Side-chain swaps in a minibinder against a Leptospira PF04237 family protein

The target is a PF04237 family protein from Leptospira, with this sequence: MIQIHTNNPLFEPVRQFCLSLPFVTEDIKWEKDLVFSVHNKMFYVTMTEEPFTLSFKCSPQDAELLVQKKGIIPAPYLARYDWVQCENLKTLSFKELQKRIQNSYQLVWDKLPAKLKKVNQ

The starting minibinder has 88 residues: SKEAERLLAEAKKKLKEAVKEGKEKGYSEEETIEKMREAVKEVFKGTGQEVEAVKIFDFVASIDDYDYEEIIEDILDELAQLLKKKEQ

All structures and binding outcomes described here come from computed models of the complex, not from measurement.

The first design carries I63Q in the binder's third helix, where Ile63 rests against the target's Tyr81 and Trp83. The swap is predicted to stabilize the complex, and this design becomes the running best. Gln63 keeps both aromatic neighbors, reaches target Leu78, and hydrogen-bonds to target Lys57 and Trp83. Its amide probably satisfies polar groups that a hydrocarbon cannot.

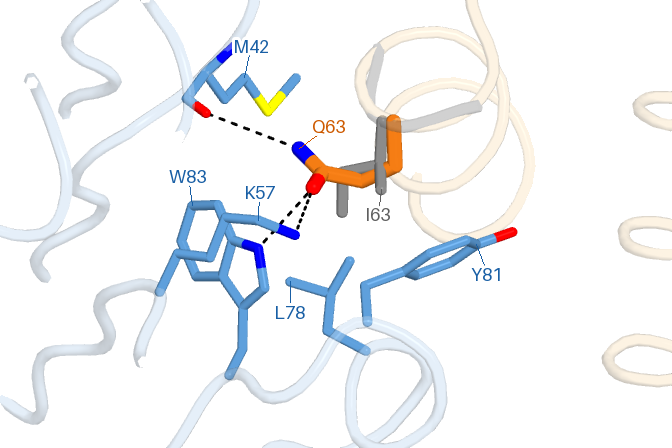
I63Q is shown with the old side chain in gray, the new one in orange, and target residues including Lys57, Tyr81 and Trp83 in blue. Dashes in these pictures mark polar contacts in a single prediction; the discussion ignores those that don't recur across predictions.

On the same helix, D58V replaces an aspartate that touches and hydrogen-bonds to target Trp30. The design scores below the running best. Valine still meets the tryptophan but cannot form the hydrogen bond, a likely cause of the decline, and binder Ser62 loses its packing with target Met42.

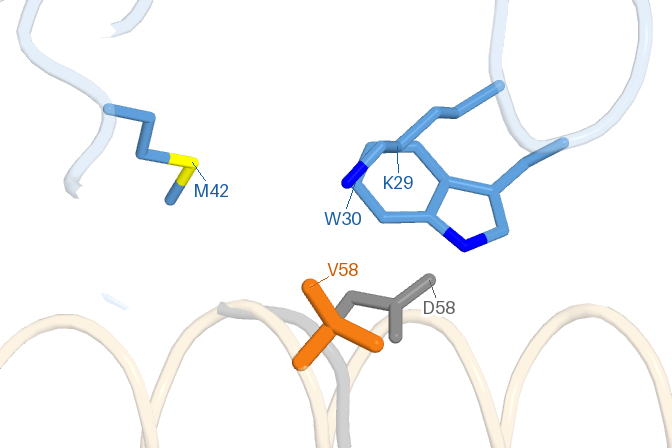
D58V is shown near target Lys29, Trp30 and Met42.

E78K reverses a charge in the fourth helix, where Glu78 lies against target Tyr77 and forms a salt bridge with target Arg80. Predicted binding is about the same, and the swap is not kept. Lysine retains the Tyr77 contact, but neither it nor binder Asp77 pairs with Arg80, suggesting that those salt bridges contribute little.

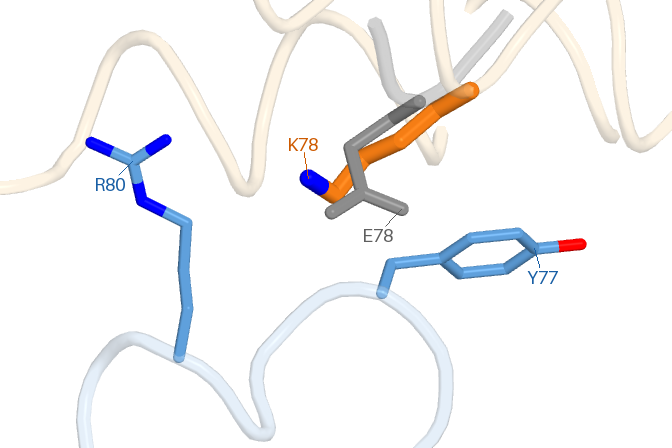
E78K is shown beside target Tyr77 and Arg80.

D64M alters a third-helix aspartate that only grazes target Lys41 and Tyr81. This design scores level with the running best, which stands. Methionine makes equally marginal contact, so it seems to add nothing.

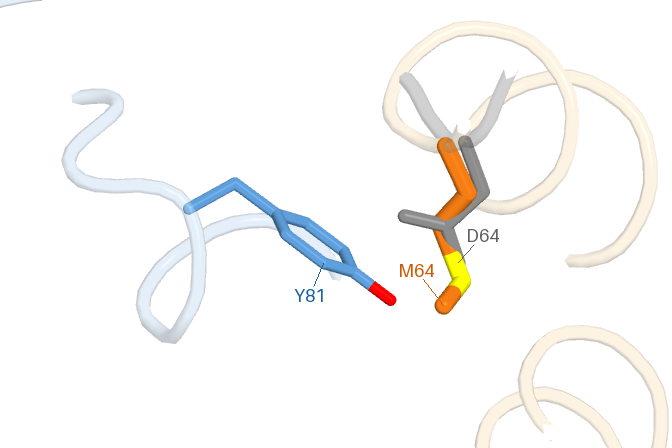
D64M is shown with target Tyr81.

D58I returns to the binder aspartate that hydrogen-bonds to target Trp30. The result is a much poorer predicted binder. Isoleucine touches target Lys29 as well as Trp30 but, like valine, gives up the hydrogen bond. Nonpolar contact appears to be no substitute here, although the contacts do not explain why isoleucine costs more.

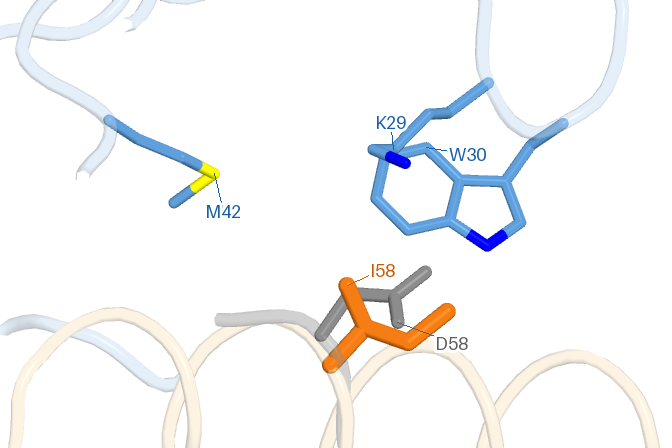
D58I is shown alongside target Lys29, Trp30 and Met42.

K55F replaces a third-helix lysine that lies along target Trp30 and forms a salt bridge with target Asp33. The swap is predicted to be harmful. Phenylalanine keeps the Trp30 contact without the charge pair, and nearby contacts rearrange, with binder Gln63 letting go of target Trp83. Either loss could contribute.

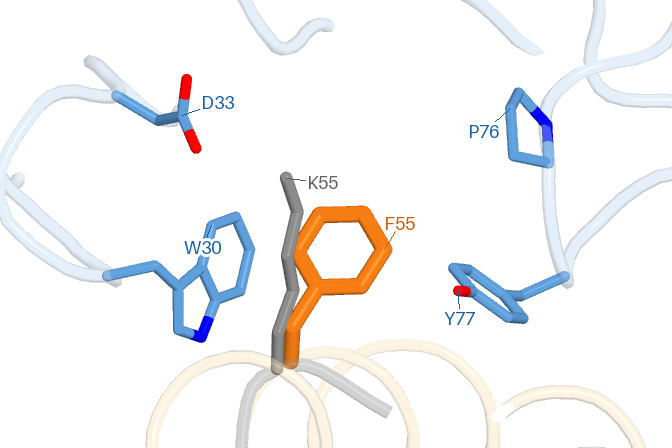
K55F is shown among target Trp30, Asp33, Pro76 and Tyr77.

Q63V exchanges the binder glutamine that hydrogen-bonds to target Lys57 and Trp83. This design is predicted to bind more weakly. Valine touches target Leu78 and Tyr81 but loses Lys57 and Trp83, which supports the idea that the amide matters at this position.

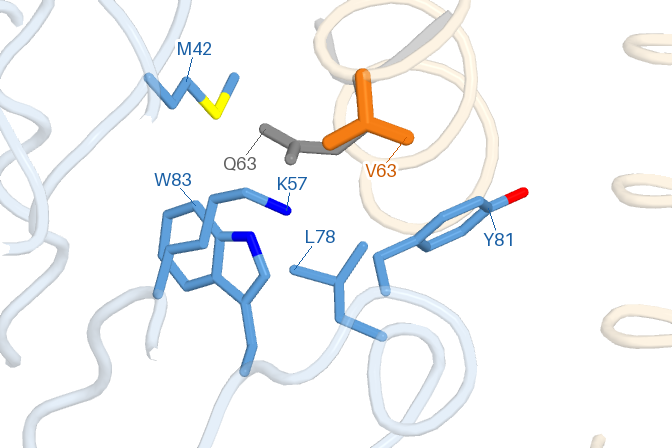
Q63V is shown with target Lys57, Leu78, Tyr81 and Trp83.

D64L places leucine where binder Asp64 brushes target Lys41 and Tyr81. The design scores above the running best and takes its place, now carrying I63Q/D64L. Leu64 settles against the Tyr81 ring. Since methionine brings no gain, the benefit probably depends on leucine's branched shape as well as its nonpolar character.

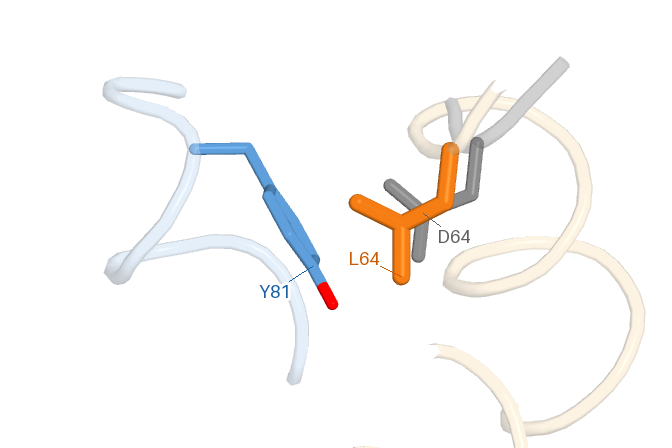
D64L is shown next to target Tyr81.

In the fourth helix, D74W replaces an aspartate that lies against target Arg80, pairs with its charge, and hydrogen-bonds to target Tyr81. The swap is predicted to destabilize the complex. Tryptophan still touches Arg80 but makes neither polar interaction, and binder Val60 loses contact with Tyr81. The large ring apparently cannot make up for these losses.

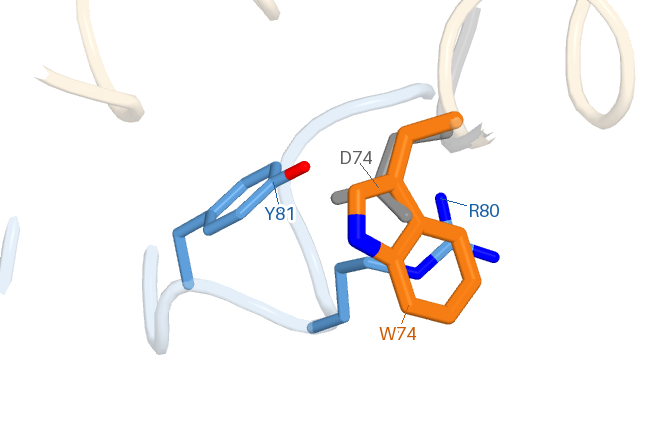
D74W is shown beside target Arg80 and Tyr81.

I56Q changes a third-helix isoleucine that sits against target Tyr77. The design is predicted to bind far more weakly. Glutamine still reaches Tyr77, but binder Val60 and Leu64 both come away from target Tyr81. A polar group may be poorly accommodated here, disturbing how the helix sits on the target.

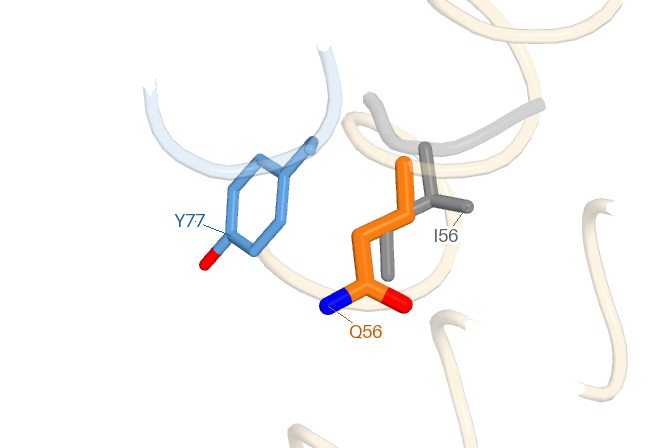
I56Q is shown with target Tyr77.

F59W enlarges a third-helix residue surrounded by target Trp30, Met42, Tyr77 and Leu78. It yields a poorer predicted binder. Tryptophan meets the same partners, while binder Ser62 no longer nestles against Met42. The bigger ring may crowd this hydrophobic pocket.

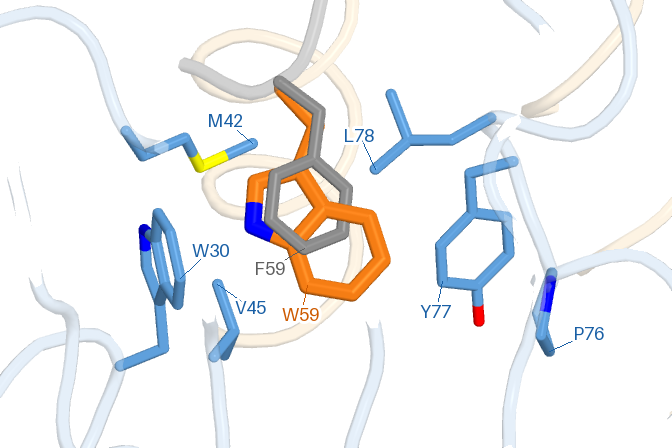
F59W is shown among target Trp30, Met42, Tyr77 and Leu78.

I56K puts lysine where binder Ile56 meets target Tyr77. This design scores far below the running best. Lysine keeps that contact and binder Lys55 joins it, but binder Glu52 and Glu78 lose their packing with Tyr77, as does binder Val60 with target Tyr81. Together with the glutamine result, this suggests that position 56 needs a nonpolar side chain.

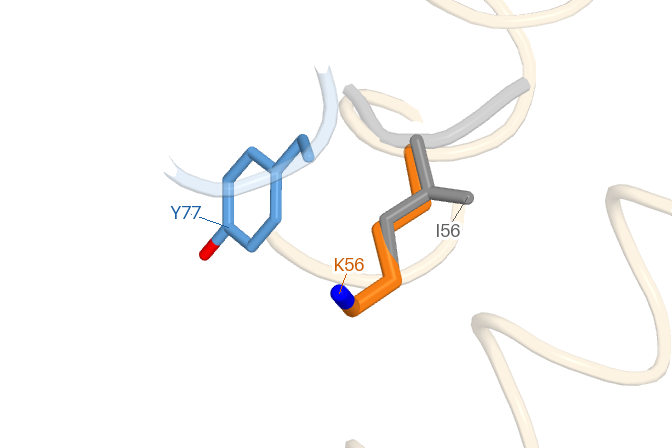
I56K is shown next to target Tyr77.

Q63I, now with Leu64 alongside, substitutes isoleucine for the binder glutamine bonded to target Lys57 and Trp83. The swap is predicted to be harmful. Ile63 touches only target Tyr81. Binder Phe59 gains contact with target Val45, and binder Ser62 bonds to the backbone of target Met42, but these gains seem not to repay the loss of glutamine's hydrogen bonds.

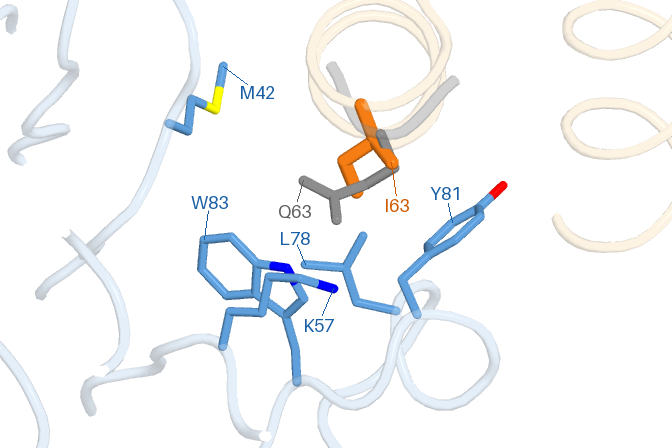
Q63I is shown near target Met42, Lys57, Tyr81 and Trp83.

E78D shortens the binder glutamate that contacts target Tyr77 and Arg80. The swap is predicted to be harmless but offers no gain, so Glu78 stays. Aspartate preserves both interactions, while binder Asp74 and Asp77 lose their salt bridges to Arg80. Some charge pairing around this arginine again looks dispensable.

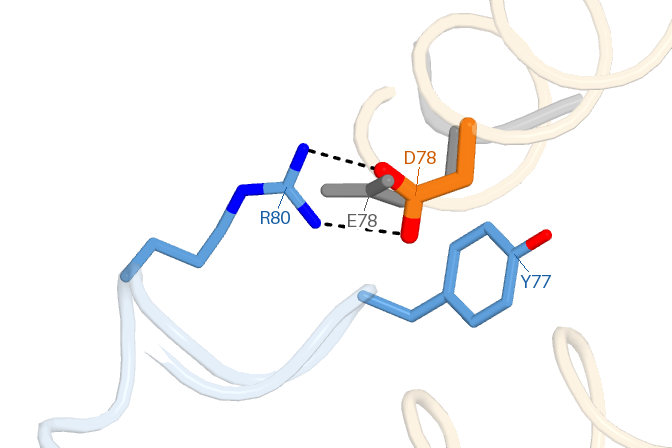
E78D is shown with target Tyr77 and Arg80.

R37F lies in the binder's second helix, where Arg37 has no consistent partner on the target. Predicted binding is essentially unchanged, and the arginine is retained. Binder Ser62 gains a backbone hydrogen bond with target Lys41, but the phenylalanine itself finds no lasting contact, which probably explains the neutral result.

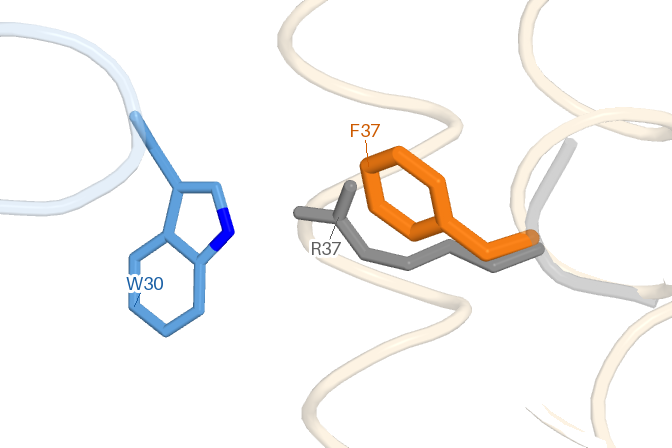
R37F is shown with target Trp30.

F59M puts methionine in place of the binder phenylalanine lodged among target Trp30, Met42, Tyr77 and Leu78. The design is predicted to bind more tightly and becomes the running best. Met59 keeps all these partners. Binder Lys55 now also touches Tyr77, and binder Ser62 trades its packing with Met42 for a backbone hydrogen bond with target Lys41. A flexible chain may fit this pocket more comfortably than either aromatic ring.

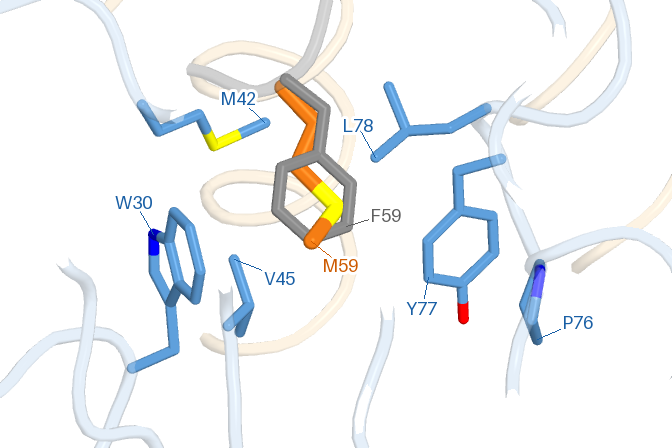
F59M is shown amid target Trp30, Met42, Tyr77 and Leu78.

K55W replaces the binder lysine that now touches target Trp30 and Tyr77 while pairing with target Asp33. The swap is predicted to destabilize the complex severely. Tryptophan keeps both aromatic contacts but loses the salt bridge. Binder Val51 also parts from target Glu31, and binder Ser62 from target Lys41. Both aromatic swaps at position 55 forfeit the pairing with Asp33, making that the likeliest shared cause.

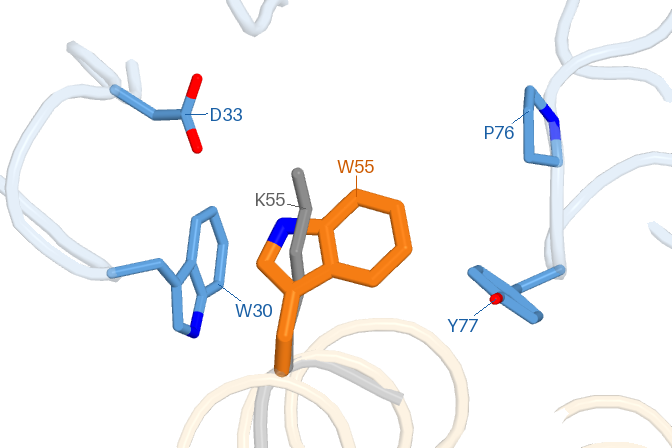
K55W is shown near target Trp30, Asp33, Pro76 and Tyr77.

E29D shortens a glutamate in the binder's second helix that makes no persistent contact with the target. The design scores about even with the running best and is not adopted. Aspartate also stays clear of the target, so the interface presumably feels little difference.

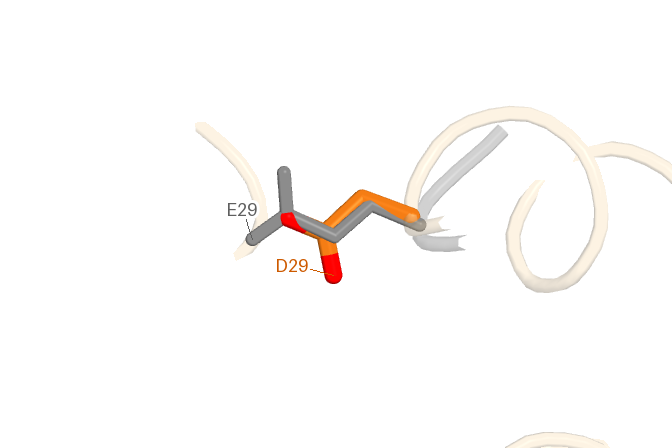
E29D is shown with no target residue close enough to draw.

The best design overall carries F59M/I63Q/D64L. It is a far better predicted binder than the starting design, and its interface is modelled with confidence.

Its sequence is: SKEAERLLAEAKKKLKEAVKEGKEKGYSEEETIEKMREAVKEVFKGTGQEVEAVKIFDMVASQLDYDYEEIIEDILDELAQLLKKKEQ

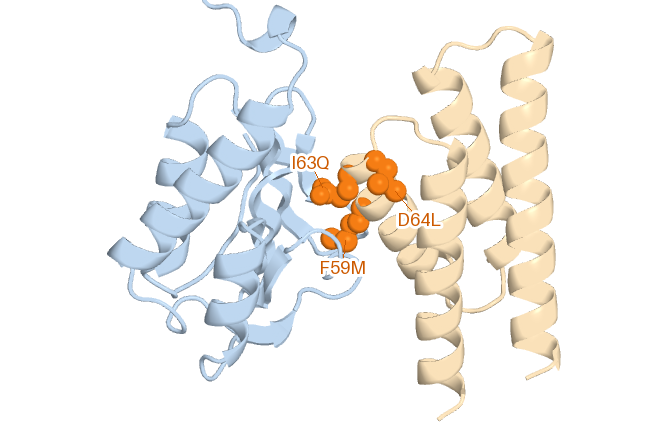
The whole final complex is shown with the target in pale blue, the binder in pale orange, and the side chains that differ from the start as orange spheres.

The predictions favor a binder whose third helix covers the target's Trp30, Tyr77 and Tyr81 with well-fitted nonpolar side chains. Among the residues tried, that means isoleucine at binder position 56, flexible methionine at 59 and leucine at 64. Interspersed with these, they favor specific polar partners: binder Lys55 for target Asp33, binder Asp58 for target Trp30, and binder Gln63 for target Lys57 and Trp83. Binder Val51, Glu52, Val60 and Ser62 also line the interface, but their preferences are untested.

On the fourth helix, the predictions favor keeping Asp74, which hydrogen-bonds to target Tyr81, whereas position 78 tolerates a shorter acid or even a reversed charge. Second-helix positions 29 and 37 are indifferent to the swaps tried. The changes predicted to weaken binding, and so the ones to avoid, are polar or charged residues at 56, branched hydrocarbons at 58 or 63, aromatic rings at 55, and tryptophan at 59 or 74.